Student: The target is a pathogenicity island protein from Staphylococcus, with this sequence: MDNRHLKNLIVDYIENNKGTSFVELESIFVREGYDYKGQVAFANAEYPNILYWSGWNQEAMDIIIELINDKVIDIEQCLEEVYLIDGKCLKYPLPKNNISDEKEYWIPIVFNSVKEAIK

The starting design is a 67-residue minibinder: QKLSKKEVLELSKETGLVYVKIDSKDKPLALLKKDENGNVYVIPVNGDDKEPKPYPFPSDFDPVEEV

A model of the two together, with the target as the first chain:
């Protein structure tokens, strides 16, 4: 599959749907017949025990990473309820007070369009 | 009473989230990957240092749960 087409669909969706979750992106992948599943997680580089999402392959993660690095989209923390409504979550505690170096945490995030936000 | 997704998204933007703030000016992002032996590595995807580093925790790489 040509990732350029998939990128355009993702960007268009995010531009029209403020606060897009990973679960919504998975729905785009499924609709397009794109195999996104794998064993790669998306995390904070400074605190890698803080995970944003998991269960994608490298190619799928690279699509989102390229859009972030090109300043087309950005990420924003969100309430867990966004993901509960969308029907999936990570099985890690939320880091509400202090972060232990001894366990993993989940911080839910959503995507926003940088171009739409400027407008 | 449950809020709609749109209402939850607005609440996320307008109220302080209760998570510990770990913001940096560049939002340091990485991928966590397993090698063929099950060892986990942190692979930075932005910033100046992109060298893979060992991940110090046992990893459950299937943590996604349907609700």
């Amino acid at each position: 599959m040509d990732n350029r087409h998939l990128k355009n669909l993702i960007v268009d969706y995010i531009e029209n749907n403020k606060g897009t979750s990973f679960v919504e992106l998975e729905s785009i992948f499924v609709r397009e017949g794109y195999d996104y599943k794998g064993q790669v997680a998306f995390a904070n580089a400074e605190y890698p025990n803080i995970l944003y999402w998991s269960g994608w392959n490298q190619e799928a993660m690279d699509i989102i990473i390229e859009l972030i690095n090109d300043k087309v989209i950005d990420i924003e923390q969100c309430l867990e309820e966004v993901y509960l409504i969308d029907g999936k979550c990570l099985k890690y505690p939320l880091p509400k007070n202090n972060i232990s170096d001894e366990k993993e945490y989940w911080i839910p995030i959503v995507f926003n369009s940088v171009k739409e936000a400027i407008k | 009473q449950k809020l709609s997704k749109k209402e939850v998204l607005e609440l996320s933007k307008e109220t302080g989230l209760v998570y510990v703030k770990i913001d940096s000016k560049d939002k340091p992002l990485a991928l966590l990957k397993k090698d063929e032996n099950g060892n986990v590595y942190v692979i930075p995807v932005n910033g100046d240092d992109k060298e893979p580093k060992p991940y110090p925790f046992p990893s459950d790489f299937d943590p996604v749960e349907e609700v």

Where do they meet?

Tutor: The binder's first helix lies against target Leu79 and Val82. Its first strand pairs with the backbone of target Ala41 and Ala43, and its tail with target Gly87, Cys89 and Lys91. Binder loops cover further surface. All structures and shifts in binding here are computed, not measured.

Student: With the start as our reference, does A30W/V67Q reduce binding to the target?

Tutor: Yes, predicted binding falls sharply. Binder Ala30 pairs with target Ala43, and the terminal Val67 rests against target Leu84 and Cys89. The variant cannot be placed reliably, so its contacts are unknown and neither change can be blamed alone. Both are dropped.

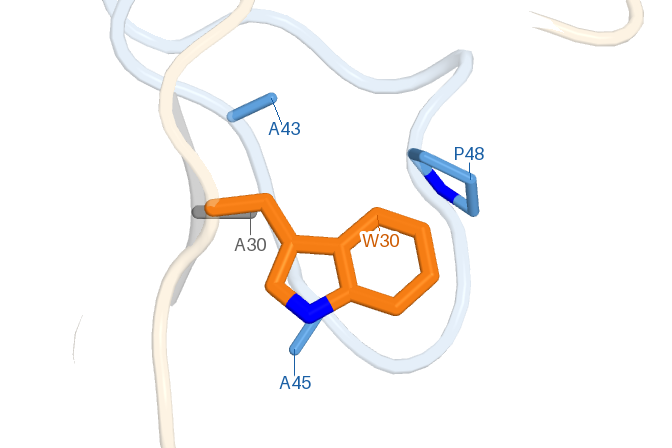
A30W beside target Ala43, Ala45 and Pro48, with the old side chain gray, the new one orange and the target's residues blue. Dashes in these pictures mark polar contacts in a single prediction; some don't hold up in repeat predictions, and the text doesn't count them.

Student: Does the F57S variant weaken or strengthen the association?

Tutor: Neither, by prediction. In a binder loop, Phe57 touches target Asn49, Asp101, Glu102 and Glu104, whereas serine finds no lasting partner. That packing seems dispensable. The reference stays.

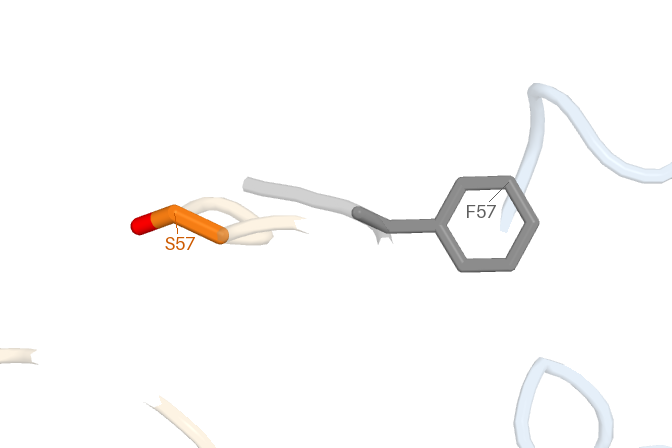
F57S, with the old binder overlaid on the new pose and no target residue near enough to draw.

Student: Is L9Y likely to harm binding?

Tutor: No, it is predicted to be neutral. Leu9, in the binder's helix, meets target Gly19, Val82 and Val110. Tyrosine loses Val82 but hydrogen-bonds to target Glu76 and Asn112, perhaps an even trade. Leucine remains.

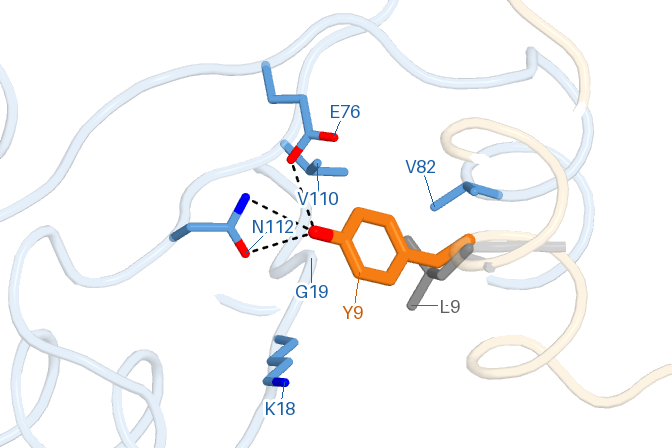
L9Y among target Gly19, Glu76, Val82, Val110 and Asn112.

Student: Does Y55L/F57Y reduce binding?

Tutor: No, modelled binding holds. In this binder loop, Leu55 keeps tyrosine's contact with target Pro48 but cannot make its hydrogen bond to target Glu104, and Tyr57 only grazes the surface. Binder Ser59 now bonds to Glu104, which may compensate. Neither change is kept.

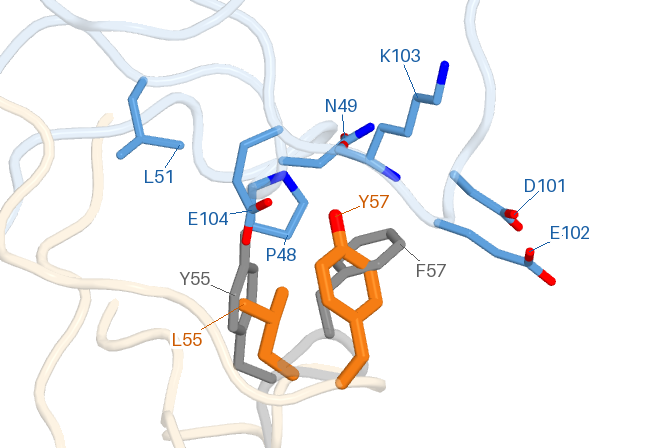
Y55L/F57Y near target Pro48, Asn49, Asp101 and Glu104.

Student: Does K27E/E66D weaken or strengthen the association?

Tutor: It is computed to do neither. Binder loop residue 27 touches target Ile75 with either charge, while the shorter Asp66, in the last strand, largely lets go of target Lys88. Neither original side chain looks essential, but the reference stands.

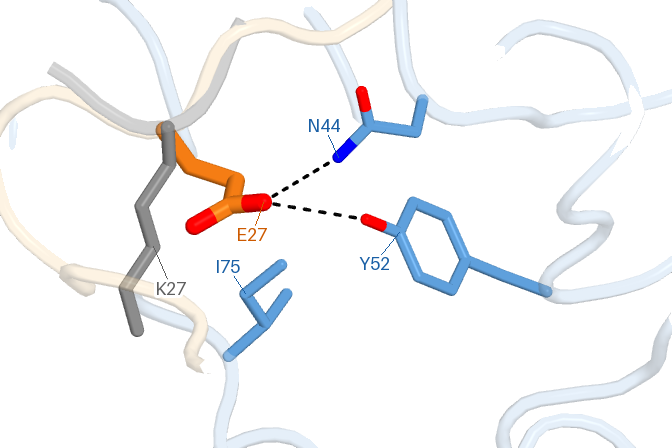
K27E beside target Asn44, Tyr52 and Ile75.

Student: Is A30M likely to be harmful?

Tutor: Yes, the predicted loss is large, and alanine stays. Binder Met30 still pairs with target Ala43 and touches Ala45, so its own contacts don't explain this. Elsewhere contacts shift both ways, including a lost hydrogen bond from binder Val45 to target Asn69. Since both variants with a bulky residue 30 fare badly, I infer that this strand position has little room.

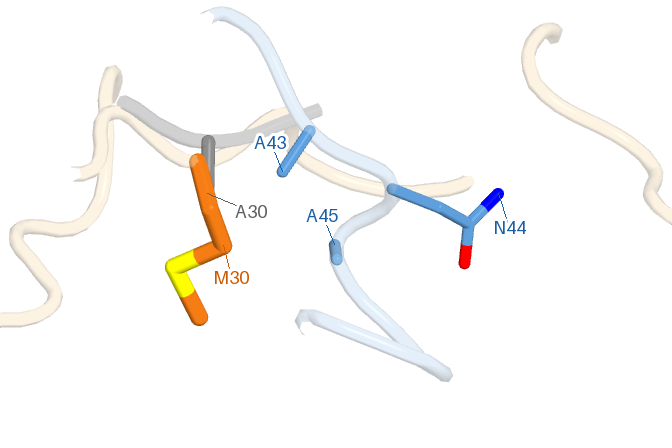
A30M against target Ala43, Asn44 and Ala45.

Student: Does V8L reduce binding?

Tutor: No, it is expected to hold. Val8, in the binder's helix, contacts target Leu79, Glu81 and Val82, and leucine retains only Glu81. The patch seems to tolerate a looser fit. Valine remains.

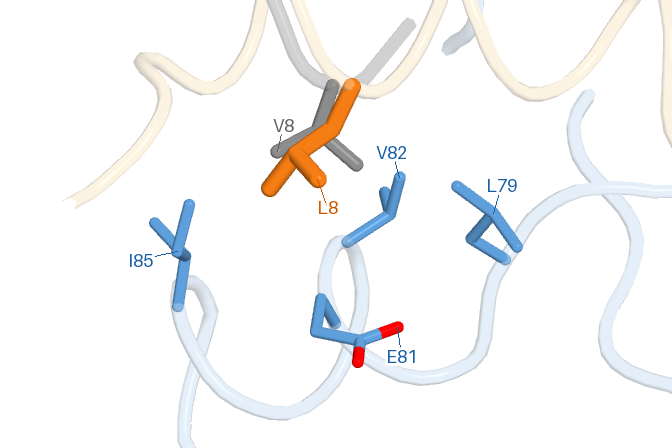
V8L near target Leu79, Glu81, Val82 and Ile85.

Student: Does Y19P weaken or strengthen the association?

Tutor: Neither, in the prediction. Binder loop residue Tyr19 bonds to the backbone of target Cys78 and Glu80 and nestles against Leu94, Ile107 and Pro108. Proline gives all that up, but binder Val20 gains target Ile50 and Ile107, so the loop may compensate by rearranging. The change is set aside.

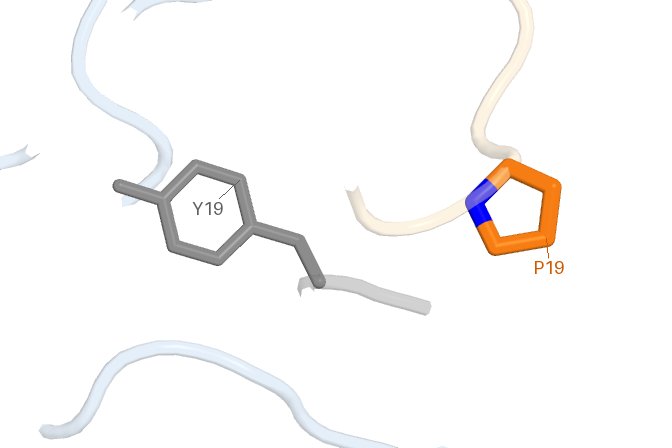
Y19P, with the old binder superposed on the new pose and no target residue within drawing range.

Student: Is L11R/D62R likely to be harmful?

Tutor: No, the prediction is neutral. In the binder's helix, Arg11 mostly loses leucine's contact with target Leu79. Loop residue Arg62 bonds to target Lys91 and Tyr92, where aspartate hardly engaged, but binder Pro63 loses its backbone bond to Lys91. These may cancel, and the reference is unchanged.

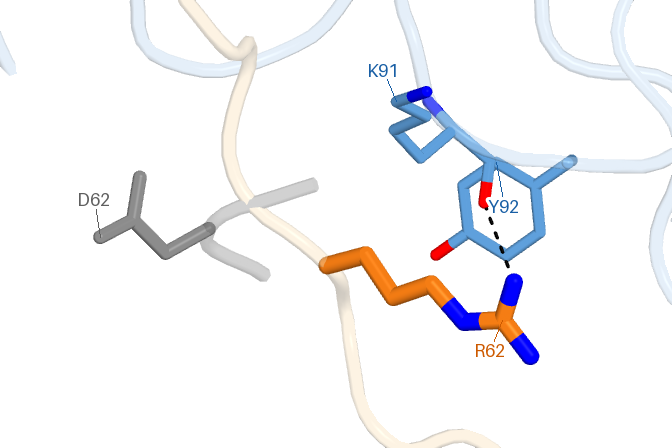
D62R beside target Lys91 and Tyr92.

Student: Does S59L reduce binding?

Tutor: No, it increases predicted binding. Binder loop residue Ser59 only brushes target Glu104, while leucine settles against it, plausibly covering the glutamate's nonpolar stem. Binder Tyr55 and Phe61 also gain target Asn49 and Val40, respectively, though some distant contacts lapse. This variant becomes the reference.

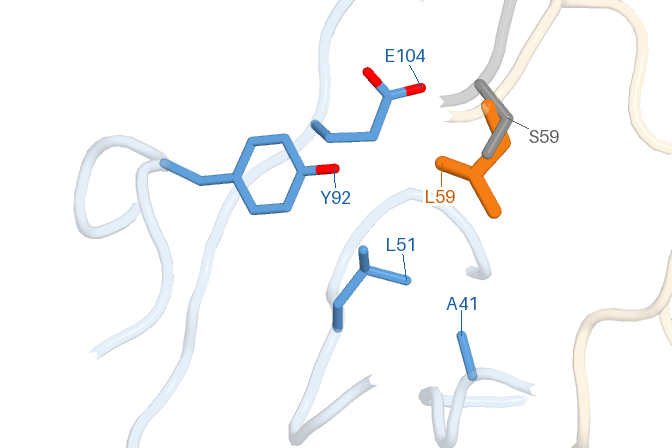
S59L among target Ala41, Leu51, Tyr92 and Glu104.

Student: Does V20P weaken or strengthen the association?

Tutor: Neither, as modelled. Proline preserves this binder loop's contact with target Ile99, but it has no amide hydrogen, and valine's backbone bond to target Pro95 disappears. That bond appears expendable here. Valine stays.

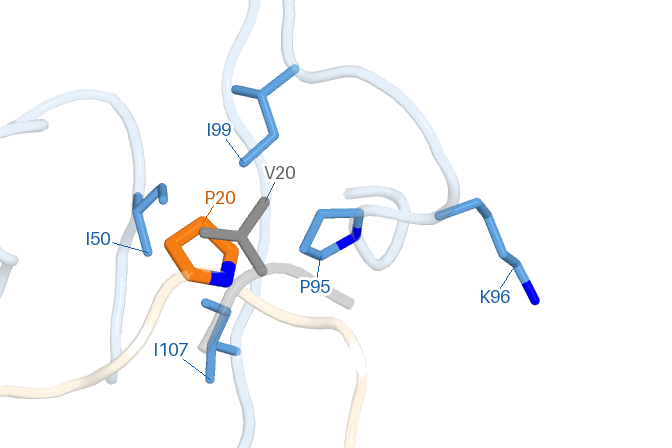
V20P near target Ile50, Pro95, Ile99 and Ile107.

Student: Is I22F/K27P likely to be harmful?

Tutor: No, these binder loop changes are predicted neutral, and neither is adopted. Ile22 scarcely reaches target Asn44, whereas phenylalanine lies against Asn44 and Tyr47. Pro27 touches target Ile75 just as lysine does, again suggesting that contact needs no particular charge.

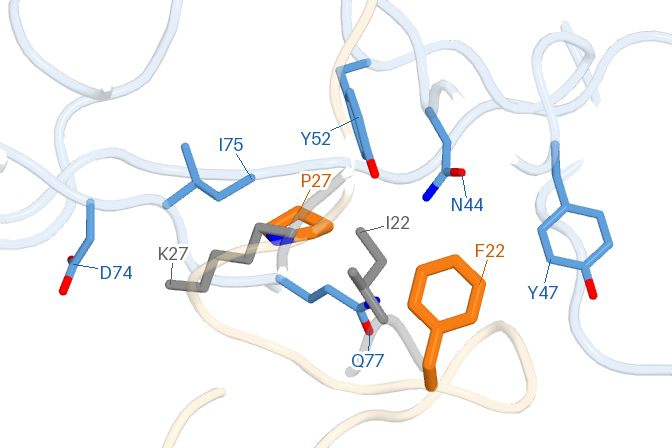
I22F/K27P with target Asn44, Tyr47, Tyr52 and Ile75.

Student: Does I22F/P28K reduce binding?

Tutor: No, computed binding holds. Binder Phe22 now meets target Ile107. Loop residue Lys28 retains proline's bond to target Ala45, presumably because it involves only backbone atoms. The reference stays.

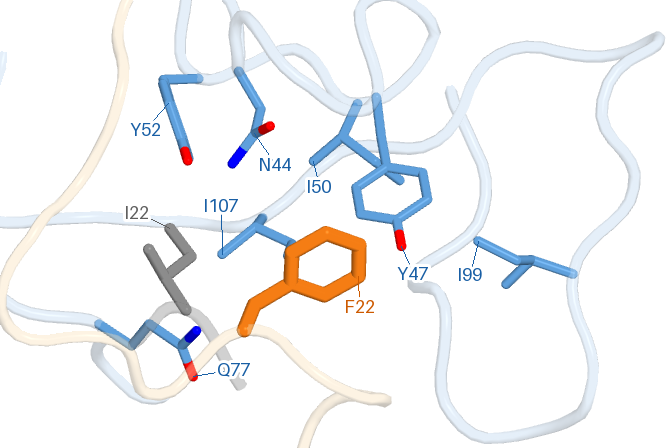
I22F near target Tyr47, Ile50, Ile99 and Ile107.

Student: Does I22F alone weaken or strengthen the association?

Tutor: It is predicted to do neither. The ring touches target Gln77 and Ile107. Its partners differ across these variants, suggesting it finds no well-defined pocket. Binder Ile22 remains.

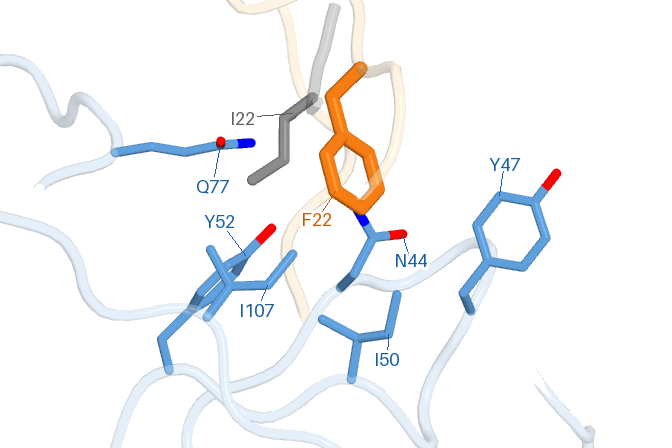
I22F near target Asn44, Tyr52, Gln77 and Ile107.

Student: Is F57Y likely to be harmful on its own?

Tutor: No, it is expected to be neutral. Either ring contacts target Glu102, and the added hydroxyl gains no hydrogen bond. As with serine, this binder position looks permissive. Phenylalanine stays.

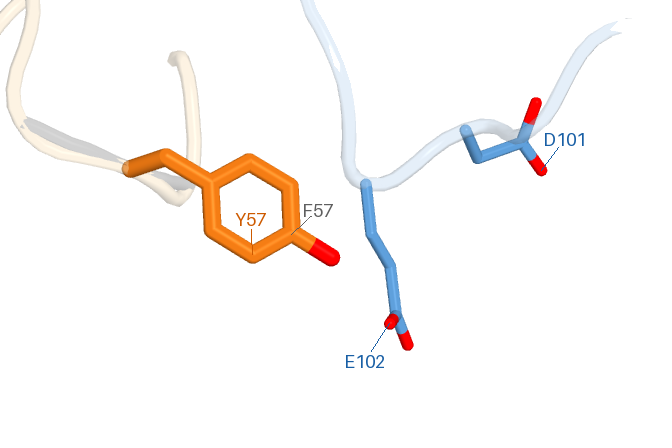
F57Y beside target Asp101 and Glu102.

Student: Does P63D reduce binding?

Tutor: No, predicted binding holds. Binder Pro63, just before the last strand, rests on target Ser54 and Tyr92. Aspartate hydrogen-bonds to both and keeps the backbone bond to target Lys91. The cost of stripping water from its charge may offset the gain. It isn't carried forward.

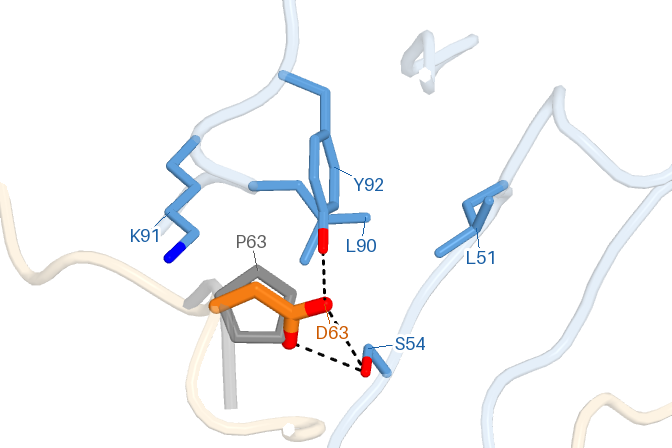
P63D among target Ser54, Lys91 and Tyr92.

Student: Does V18Y/Y19F weaken or strengthen the association?

Tutor: It strengthens the modelled association. The binder loop shifts by one residue. Where Val18 hardly reached the target, Tyr18 takes over Tyr19's place against target Leu94, Pro95, Ile107 and Pro108, along with its bond to the Cys78 backbone. Binder Phe19 pairs with the backbone of target Pro95 and covers Asn97, Asn98 and Ile99, while binder Val20 gains target Tyr47 and Ile50. Two rings probably bury more surface than one, though neither change can be credited alone. Both join the reference.

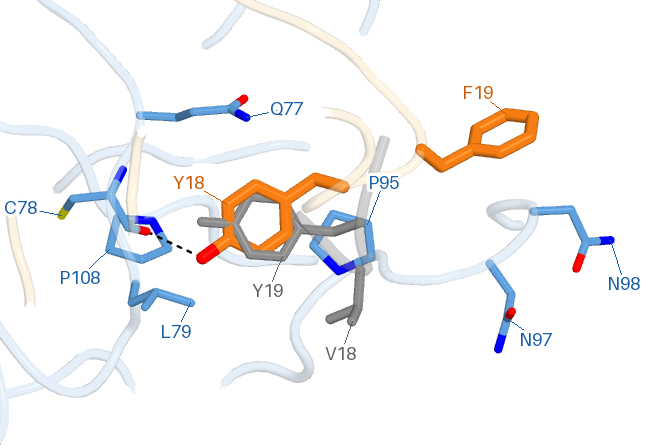
V18Y/Y19F near target Gln77, Cys78, Pro95, Asn97 and Pro108, with the old binder overlaid on the new pose.

Student: Is F61S likely to be harmful?

Tutor: No, it is predicted to be beneficial, and it is kept. Binder loop residue Phe61 lies against target Gln39, Val40 and Ala41, while serine only skims Gln39. Binder Leu32 now reaches target Ala41, and binder Lys34 hydrogen-bonds to Gln39, so removing the ring may let the first strand settle. Binder Tyr55 also replaces Leu59 against target Glu104, and contacts with target Tyr92 are lost, leaving the cause uncertain.

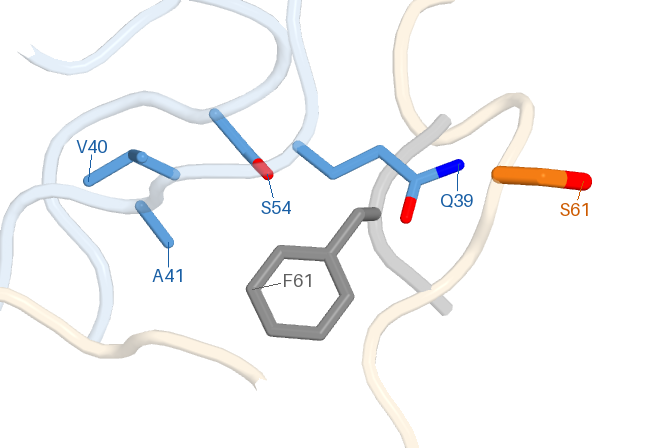
F61S beside target Gln39, Val40, Ala41 and Ser54.

Student: Which design is best overall?

Tutor: The one carrying V18Y/Y19F/S59L/F61S, which has a confidently modelled interface and far better predicted binding than the start: QKLSKKEVLELSKETGLYFVKIDSKDKPLALLKKDENGNVYVIPVNGDDKEPKPYPFPLDSDPVEEV

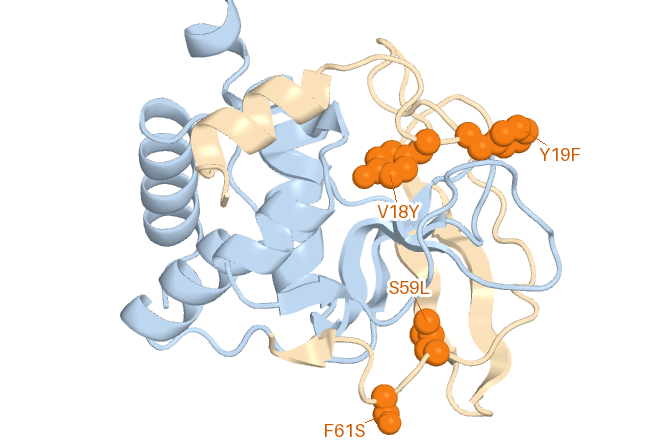
The final complex, with the target pale blue, the binder pale orange and the side chains changed from the start as orange spheres.

Student: What does this target want from a binder?

Tutor: The predictions favor an extended interface of backbone pairing and nonpolar packing. Binder Ala30 and Leu32 pair with target Ala43 and Ala41, while binder Leu29 and Leu31 meet target Phe42. The binder's tail pairs along target Gly87 to Lys91. Its helix offers nonpolar side chains to target Val82, and Lys5 to target Glu24 and Asp86. Much of this framework is inferred from contacts alone.

In the binder's loops, the predictions favor tyrosine at 18 together with phenylalanine at 19, leucine at 59 and a small serine at 61. Binder positions 22, 27 and 57 tolerate the alternatives tried, and extra hydrogen bonds at 9 or 63 bring no clear gain. Above all, they favor keeping binder position 30 small, so avoid bulk there.